# A minibinder on the surface of TipA

The starting design is a 63-residue minibinder whose three helices lie against a largely helical surface of TipA, a helix-turn-helix transcriptional activator from Streptococcus.

Target sequence: MSTFSTGELAKAAEVSVRTVQYYDQRGILTPSKVTEGGRRIYHESDLERLKVICFLRDLDFSINQIKNLSQEENREQVLELLLTDQIESLEKSSKEIEVKLKRARHLQKVTAKRSQLSLDDLSDISRLMENQKSWHHLQWRIYGSIVLISPSLSGKSTDC

Starting binder: SDEDDDDYSAEDLARWDAEERARDERSAADPGSRENARRLVRYVSPSWAAQLREQYGLSEDDQ

The binder's first helix presents Leu13 and Trp16 to the target's Tyr22, followed by the charged Asp17, Glu20 and Arg23. Its second helix rests on the target around Leu81, and its third sets Trp48 against the target's Leu69 and Val78. All structures and binding outcomes here are computed predictions, with no experiment behind them. Each variant carries one or two swaps in the binder and is compared with the running best, initially the starting design.

## The first and second helices

Asn36 to His leaves the binder's predicted hold on the target about as it was. On the second helix, Asn36 rests against the target's Asp85. Histidine keeps that contact, reaches the target's Leu81 and hydrogen-bonds to its backbone, but these additions bring no clear benefit, and the swap is set aside.

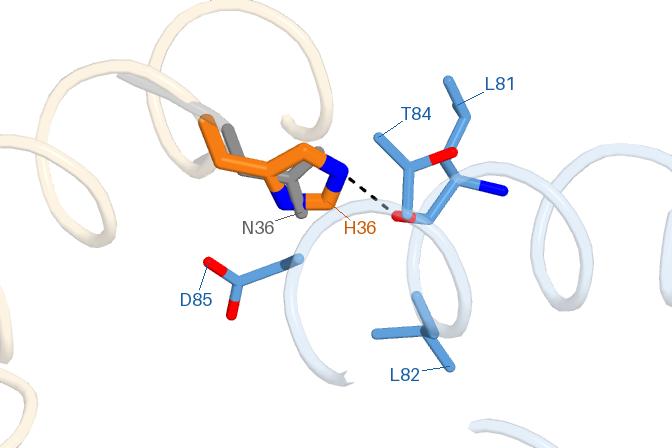
Asn36 to His beside the target's Leu81, Leu82 and Asp85, with the old side chain gray, the new one orange and target residues blue. Throughout, dashed lines are the polar contacts of just the one model drawn; the text counts only contacts that most of the models share.

Leu13 to Arg with Arg23 to Tyr renders the binder less potent in prediction. In the running best, Leu13 lies against the target's Tyr22 and Gln25, while Arg23 forms a salt bridge and a backbone hydrogen bond with the target's Asp60. The variant has no reliable placement. Losing the charge pair is a plausible cost, though either swap could be responsible.

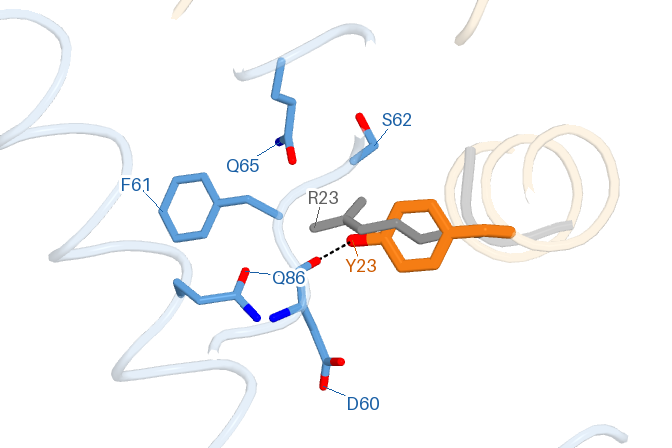
Arg23 to Tyr near the target's Asp60, Phe61 and Ser62.

With Glu20 to Asp installed, the design is expected to be an inferior binder. Glu20, on the first helix, pairs with the target's Arg57 and both touches Ile63 and hydrogen-bonds to its backbone. With aspartate, the complex cannot be modelled confidently. The charge is the same but the side chain is one methylene shorter, so reach appears to matter.

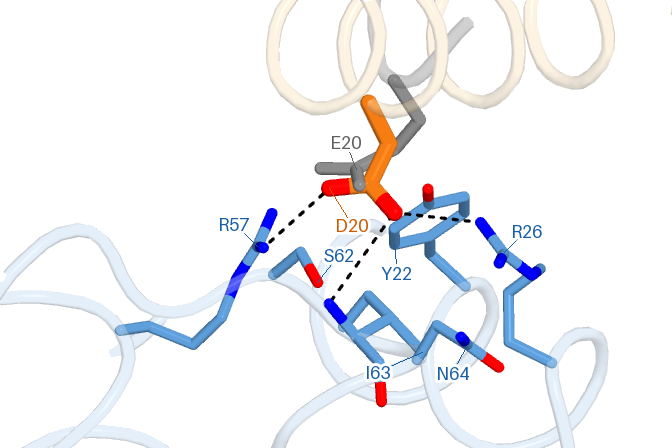
Glu20 to Asp near the target's Arg57 and Ile63.

Per the model, Arg23 to Glu with Val44 to Ala probably lowers affinity sharply. No dependable pose emerges. Glutamate would put a negative charge beside the target's Asp60, and alanine would trim the loop side chain that covers the target's Glu72 and Val78. Their shares of the loss are unknown.

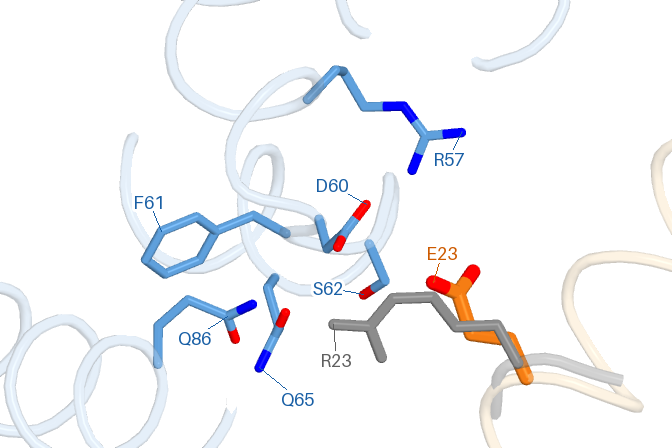
Arg23 to Glu near the target's Arg57, Asp60 and Ser62.

When Arg23 to Leu is introduced alone, predicted binding is weakened. Leucine makes no lasting target contact, giving up arginine's links to Asp60 and Ser62. Elsewhere, the binder's Asp2 gains a salt bridge to the target's Arg39, while its Asp12 loses one to Arg18. Position 23 seems to need a long, positive hydrogen-bond donor, which would also fit the tyrosine and glutamate variants.

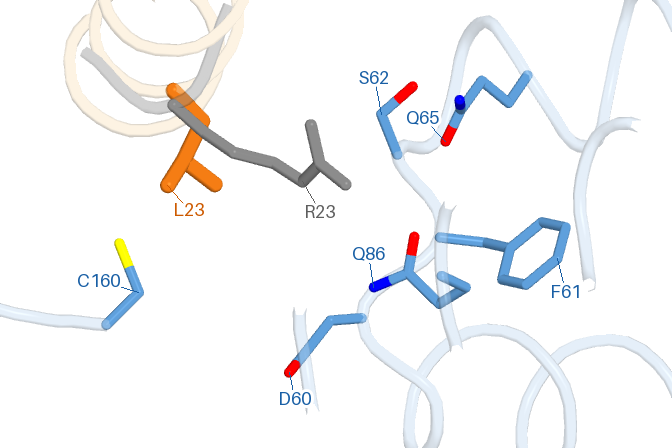
Arg23 to Leu near the target's Asp60, Phe61 and Ser62.

## The face toward Arg57 and Tyr22

Glu20 to Asp with Gln51 to Met leaves the predicted hold far looser, and the binder's position uncertain. Besides shortening the acid at position 20, this variant removes the third-helix amide that hydrogen-bonds to the target's Asn68. The drop exceeds that for aspartate alone, suggesting that Gln51 contributes, at least in this setting.

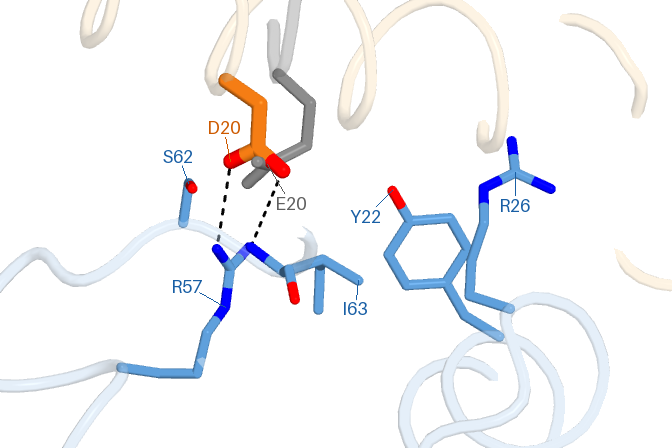
Glu20 to Asp, in the variant also carrying Gln51 to Met, near the target's Arg57 and Ile63.

Asp7 to Glu with Glu20 to Lys renders the binder much less potent, by the calculation, and yields no trustworthy pose. Asp7, in the N-terminal loop, has no steady target contact in the running best, whereas lysine would confront the target's Arg57 with a like charge. That reversal is the likelier cause, although it is not isolated.

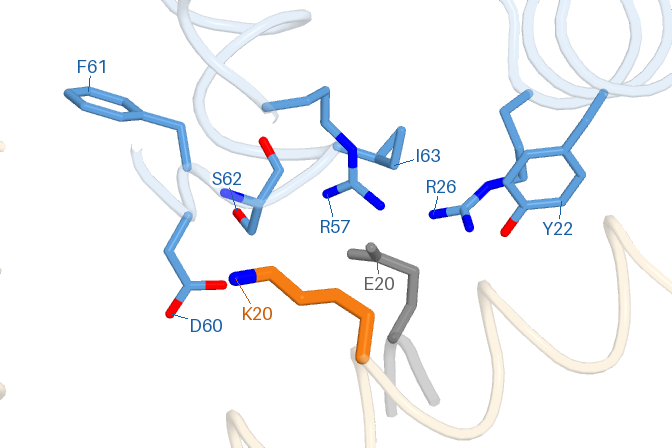
Glu20 to Lys near the target's Arg57 and Ile63, with the variant laid onto the earlier design's pose.

With Leu13 to Asp installed, the model expects an inferior binder and cannot place it with confidence. Leucine offers a hydrocarbon surface to the target's Tyr22 and Gln25. A short carboxylate probably covers them poorly and is costly to withdraw from water.

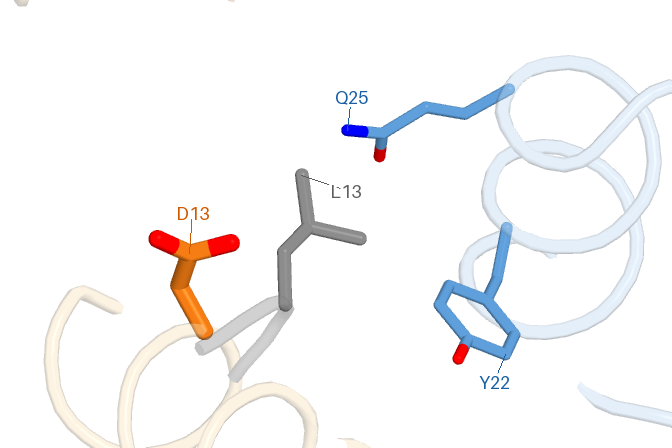
Leu13 to Asp near the target's Tyr22 and Gln25, with the variant laid onto the earlier design's pose.

Per the model, Asp17 to Phe with Tyr43 to Phe probably lowers affinity greatly. Asp17 hydrogen-bonds to the target's Tyr22 and pairs with Arg26, and phenylalanine can do neither. Tyr43, which lies against the target's Gln77 and Leu81, loses only its hydroxyl. The first swap looks more disruptive, but the pose is unresolved and the effects are inseparable. The starting design remains the running best.

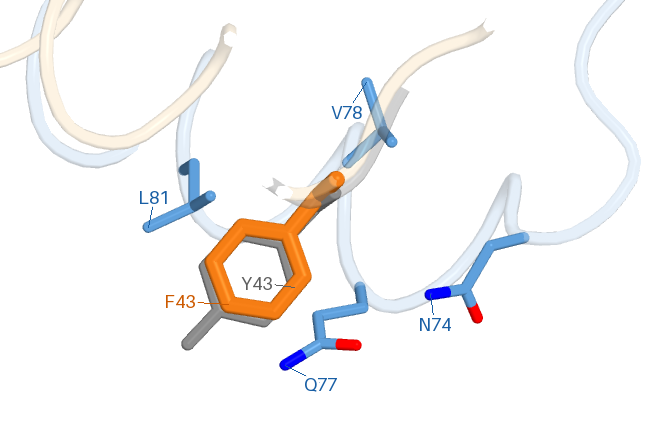
Tyr43 to Phe near the target's Gln77, Val78 and Leu81.

## The N-terminal loop and the Leu81 patch

When Glu3 to Leu is introduced, predicted binding is essentially unchanged. Neither side chain engages the target consistently from this loop position, and the binder's Tyr8 stops packing against the target's Gln21 without evident cost. The swap is not kept.

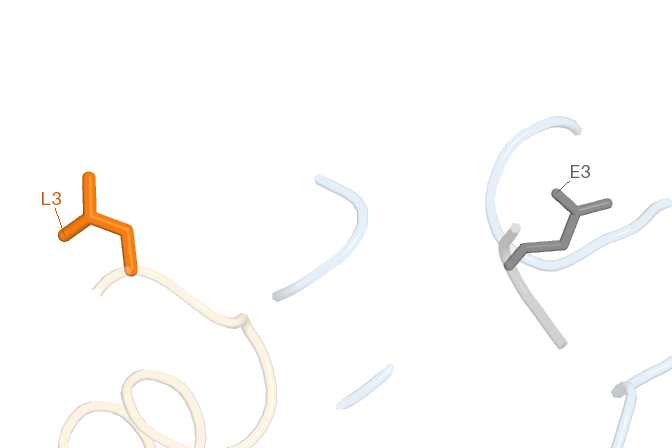
Glu3 to Leu, with the old binder laid onto the new pose and no target residue close enough to draw.

Tyr8 to Met leaves the predicted hold tighter. Tyrosine touches the target's Gln21 and Gln25 and hydrogen-bonds to the Gln21 backbone. Methionine gives up that bond but extends the packing to Arg18 and Tyr22, while its own backbone bonds to Gln25. The binder's Asp7 now pairs with the target's Arg40, and its Glu3 backbone bonds to Gln21, though Leu13 slips off Gln25. A flexible side chain may let the loop settle more closely than a rigid ring does. This variant becomes the running best.

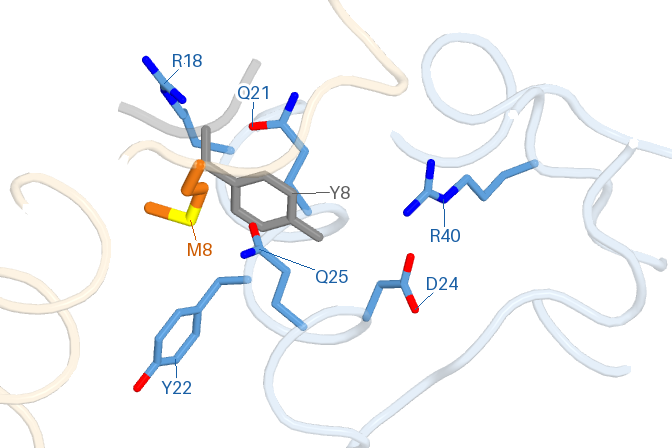
Tyr8 to Met among the target's Arg18, Gln21, Tyr22 and Gln25.

Tyr43 to His renders the binder more potent in prediction. The smaller ring stays against the target's Leu81 and hydrogen-bonds to Gln77, which tyrosine merely touches. Histidine may suit this mixed surface by offering a flat face and polar nitrogens together. Far away, the binder's Asp5 also gains a hydrogen bond to the target's Arg40 backbone. His43 joins Met8 in the running best.

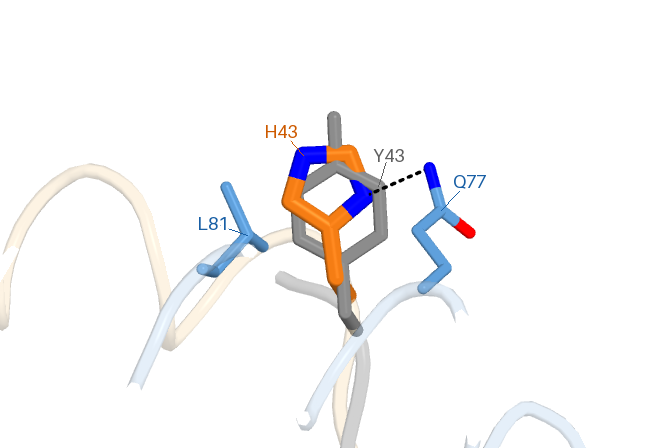
Tyr43 to His beside the target's Gln77 and Leu81.

With Asp7 to Val installed, the design is predicted to be an equivalent binder. Valine loses the salt bridge to the target's Arg40 and only grazes Gln25, while the binder's Trp48 picks up a contact with the target's Gln65. The bridge appears dispensable, perhaps because water competes for it. Asp7 stays.

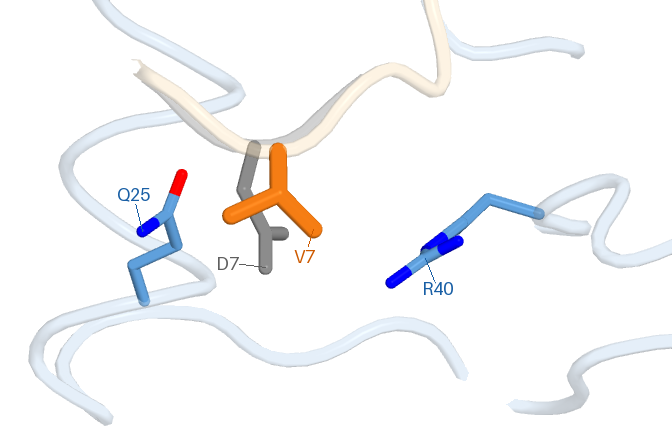
Asp7 to Val near the target's Gln25 and Arg40.

## Across the binding face

Per the model, Asp17 to Met with Trp48 to His probably lowers affinity steeply, leaving no convincing pose. Methionine cannot pair with the target's Arg26. Histidine is smaller and more polar than the indole that spans the target's Asn68, Leu69, Glu72 and Val78. Either change could explain the result.

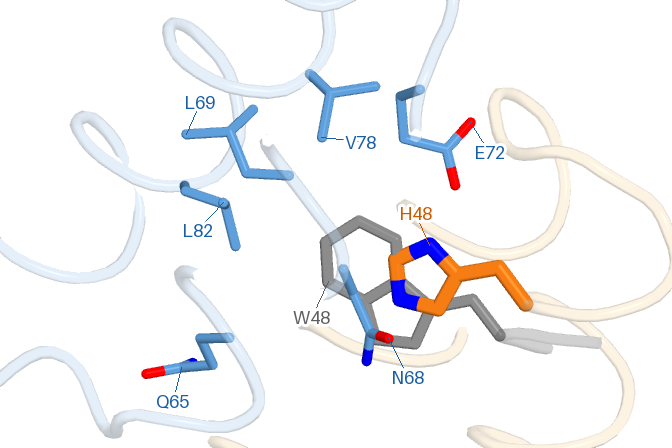
Trp48 to His near the target's Asn68, Leu69, Glu72 and Val78.

When Asp5 to Gly is introduced, modelled binding is left much the same. Aspartate hydrogen-bonds to the target's Thr6 and lies along Arg39 and Arg40. Glycine keeps only a bond from its backbone to Arg40, and the binder's Asp4 loses touch with the target's Val17 and Gln21. The contacts do not explain why so little changes. Asp5 is retained.

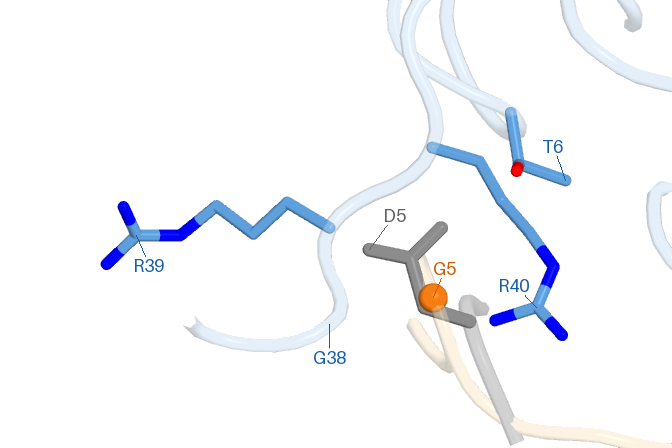
Asp5 to Gly near the target's Thr6, Arg39 and Arg40.

Met8 to Tyr with Asp17 to Glu leaves the predicted hold much looser. Tyrosine touches the target's Arg18 and Gln21 but loses methionine's contacts with Tyr22 and Gln25, and the binder's Glu3 and Asp4 shed contacts too. Glutamate rests on Tyr22 without aspartate's hydrogen bond or its bridge to Arg26. The first swap undoes an earlier gain, and the second suggests that an acid can also be too long.

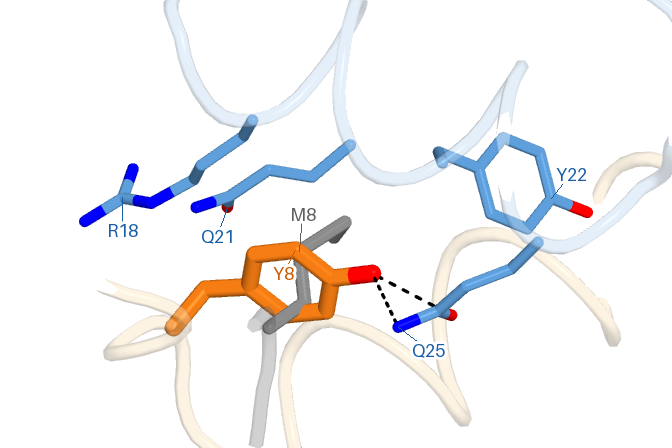
Met8 to Tyr near the target's Arg18, Gln21, Tyr22 and Gln25, with the old binder laid onto the new pose.

Leu13 to Lys with Asn36 to His renders the binder more potent, according to the model. Leucine here touches the target's Tyr22 and Arg26. Lysine lies against Tyr22 and Gln25, presumably using its hydrocarbon stem. His36 keeps the contact with the target's Asp85, adds Leu82 and hydrogen-bonds to the Leu81 backbone. Histidine alone was neutral in the starting design, but the background has changed and lysine is never tested alone, so the credit belongs to the pair. Both enter the running best.

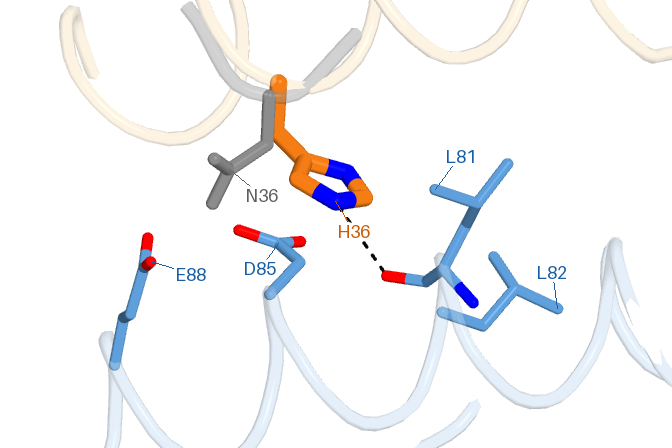
Asn36 to His, in the variant also carrying Leu13 to Lys, beside the target's Leu81, Leu82 and Asp85.

With Gly32 to Arg installed, the prediction is for an equivalent binder. Glycine, on the second helix, scarcely reaches the target's Asp85. Arginine forms a salt bridge with it and touches Ser89, but also approaches the positive Lys92. Attraction and repulsion may cancel, and the swap is not carried forward.

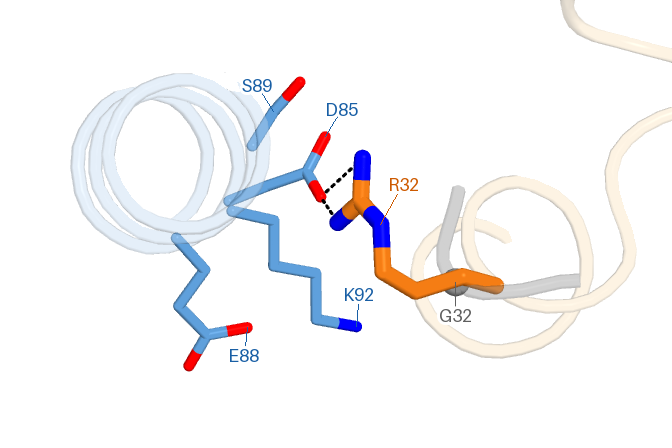
Gly32 to Arg near the target's Asp85, Ser89 and Lys92.

## The assembled interface

The overall best design carries Met8, Lys13, His36 and His43. It is predicted to bind far better than the start, with a confidently modelled interface.

Final binder: SDEDDDDMSAEDKARWDAEERARDERSAADPGSREHARRLVRHVSPSWAAQLREQYGLSEDDQ

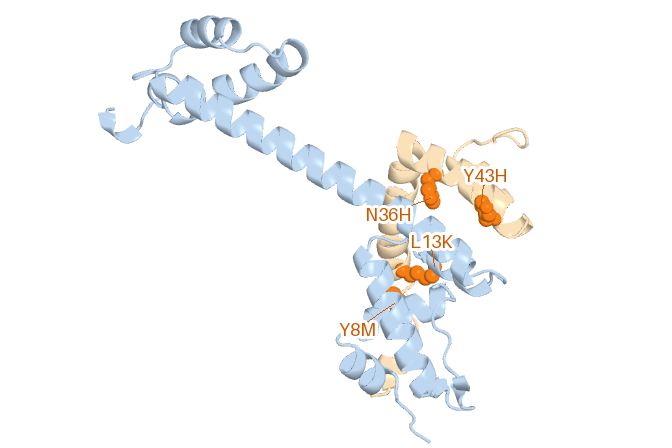
The final complex, with the target pale blue, the binder pale orange and side chains that differ from the start as orange spheres.

## What TipA wants from a binder

The predictions favor a first helix with precisely placed charges. Glu20 should reach the target's Arg57 and Ile63, and even shortening it is unfavorable. Asp17 suits the target's Tyr22 and Arg26, although its replacements are all tested in pairs. Arginine is preferred at position 23, where the final model keeps its bond to the target's Asp60 backbone but no longer shows the salt bridge.

Around the target's Tyr22, the predictions favor flexible side chains with hydrocarbon length: methionine at position 8, and leucine or lysine at 13, the latter alongside His36. Near the target's Leu81 they favor histidine at 43, though its bond to Gln77 is absent from the final model. Trp16, never varied, and Val44, Trp48 and Gln51, changed only in pairs, supply contacts that seem worth preserving.

The loop side chains at positions 3, 5 and 7 tolerate the single swaps tried, and an extra salt bridge from position 32 brings no predicted gain. The changes to avoid are reversing or removing the first helix's charges at 17, 20 and 23, altering the length of those acids, and putting a short acid at 13.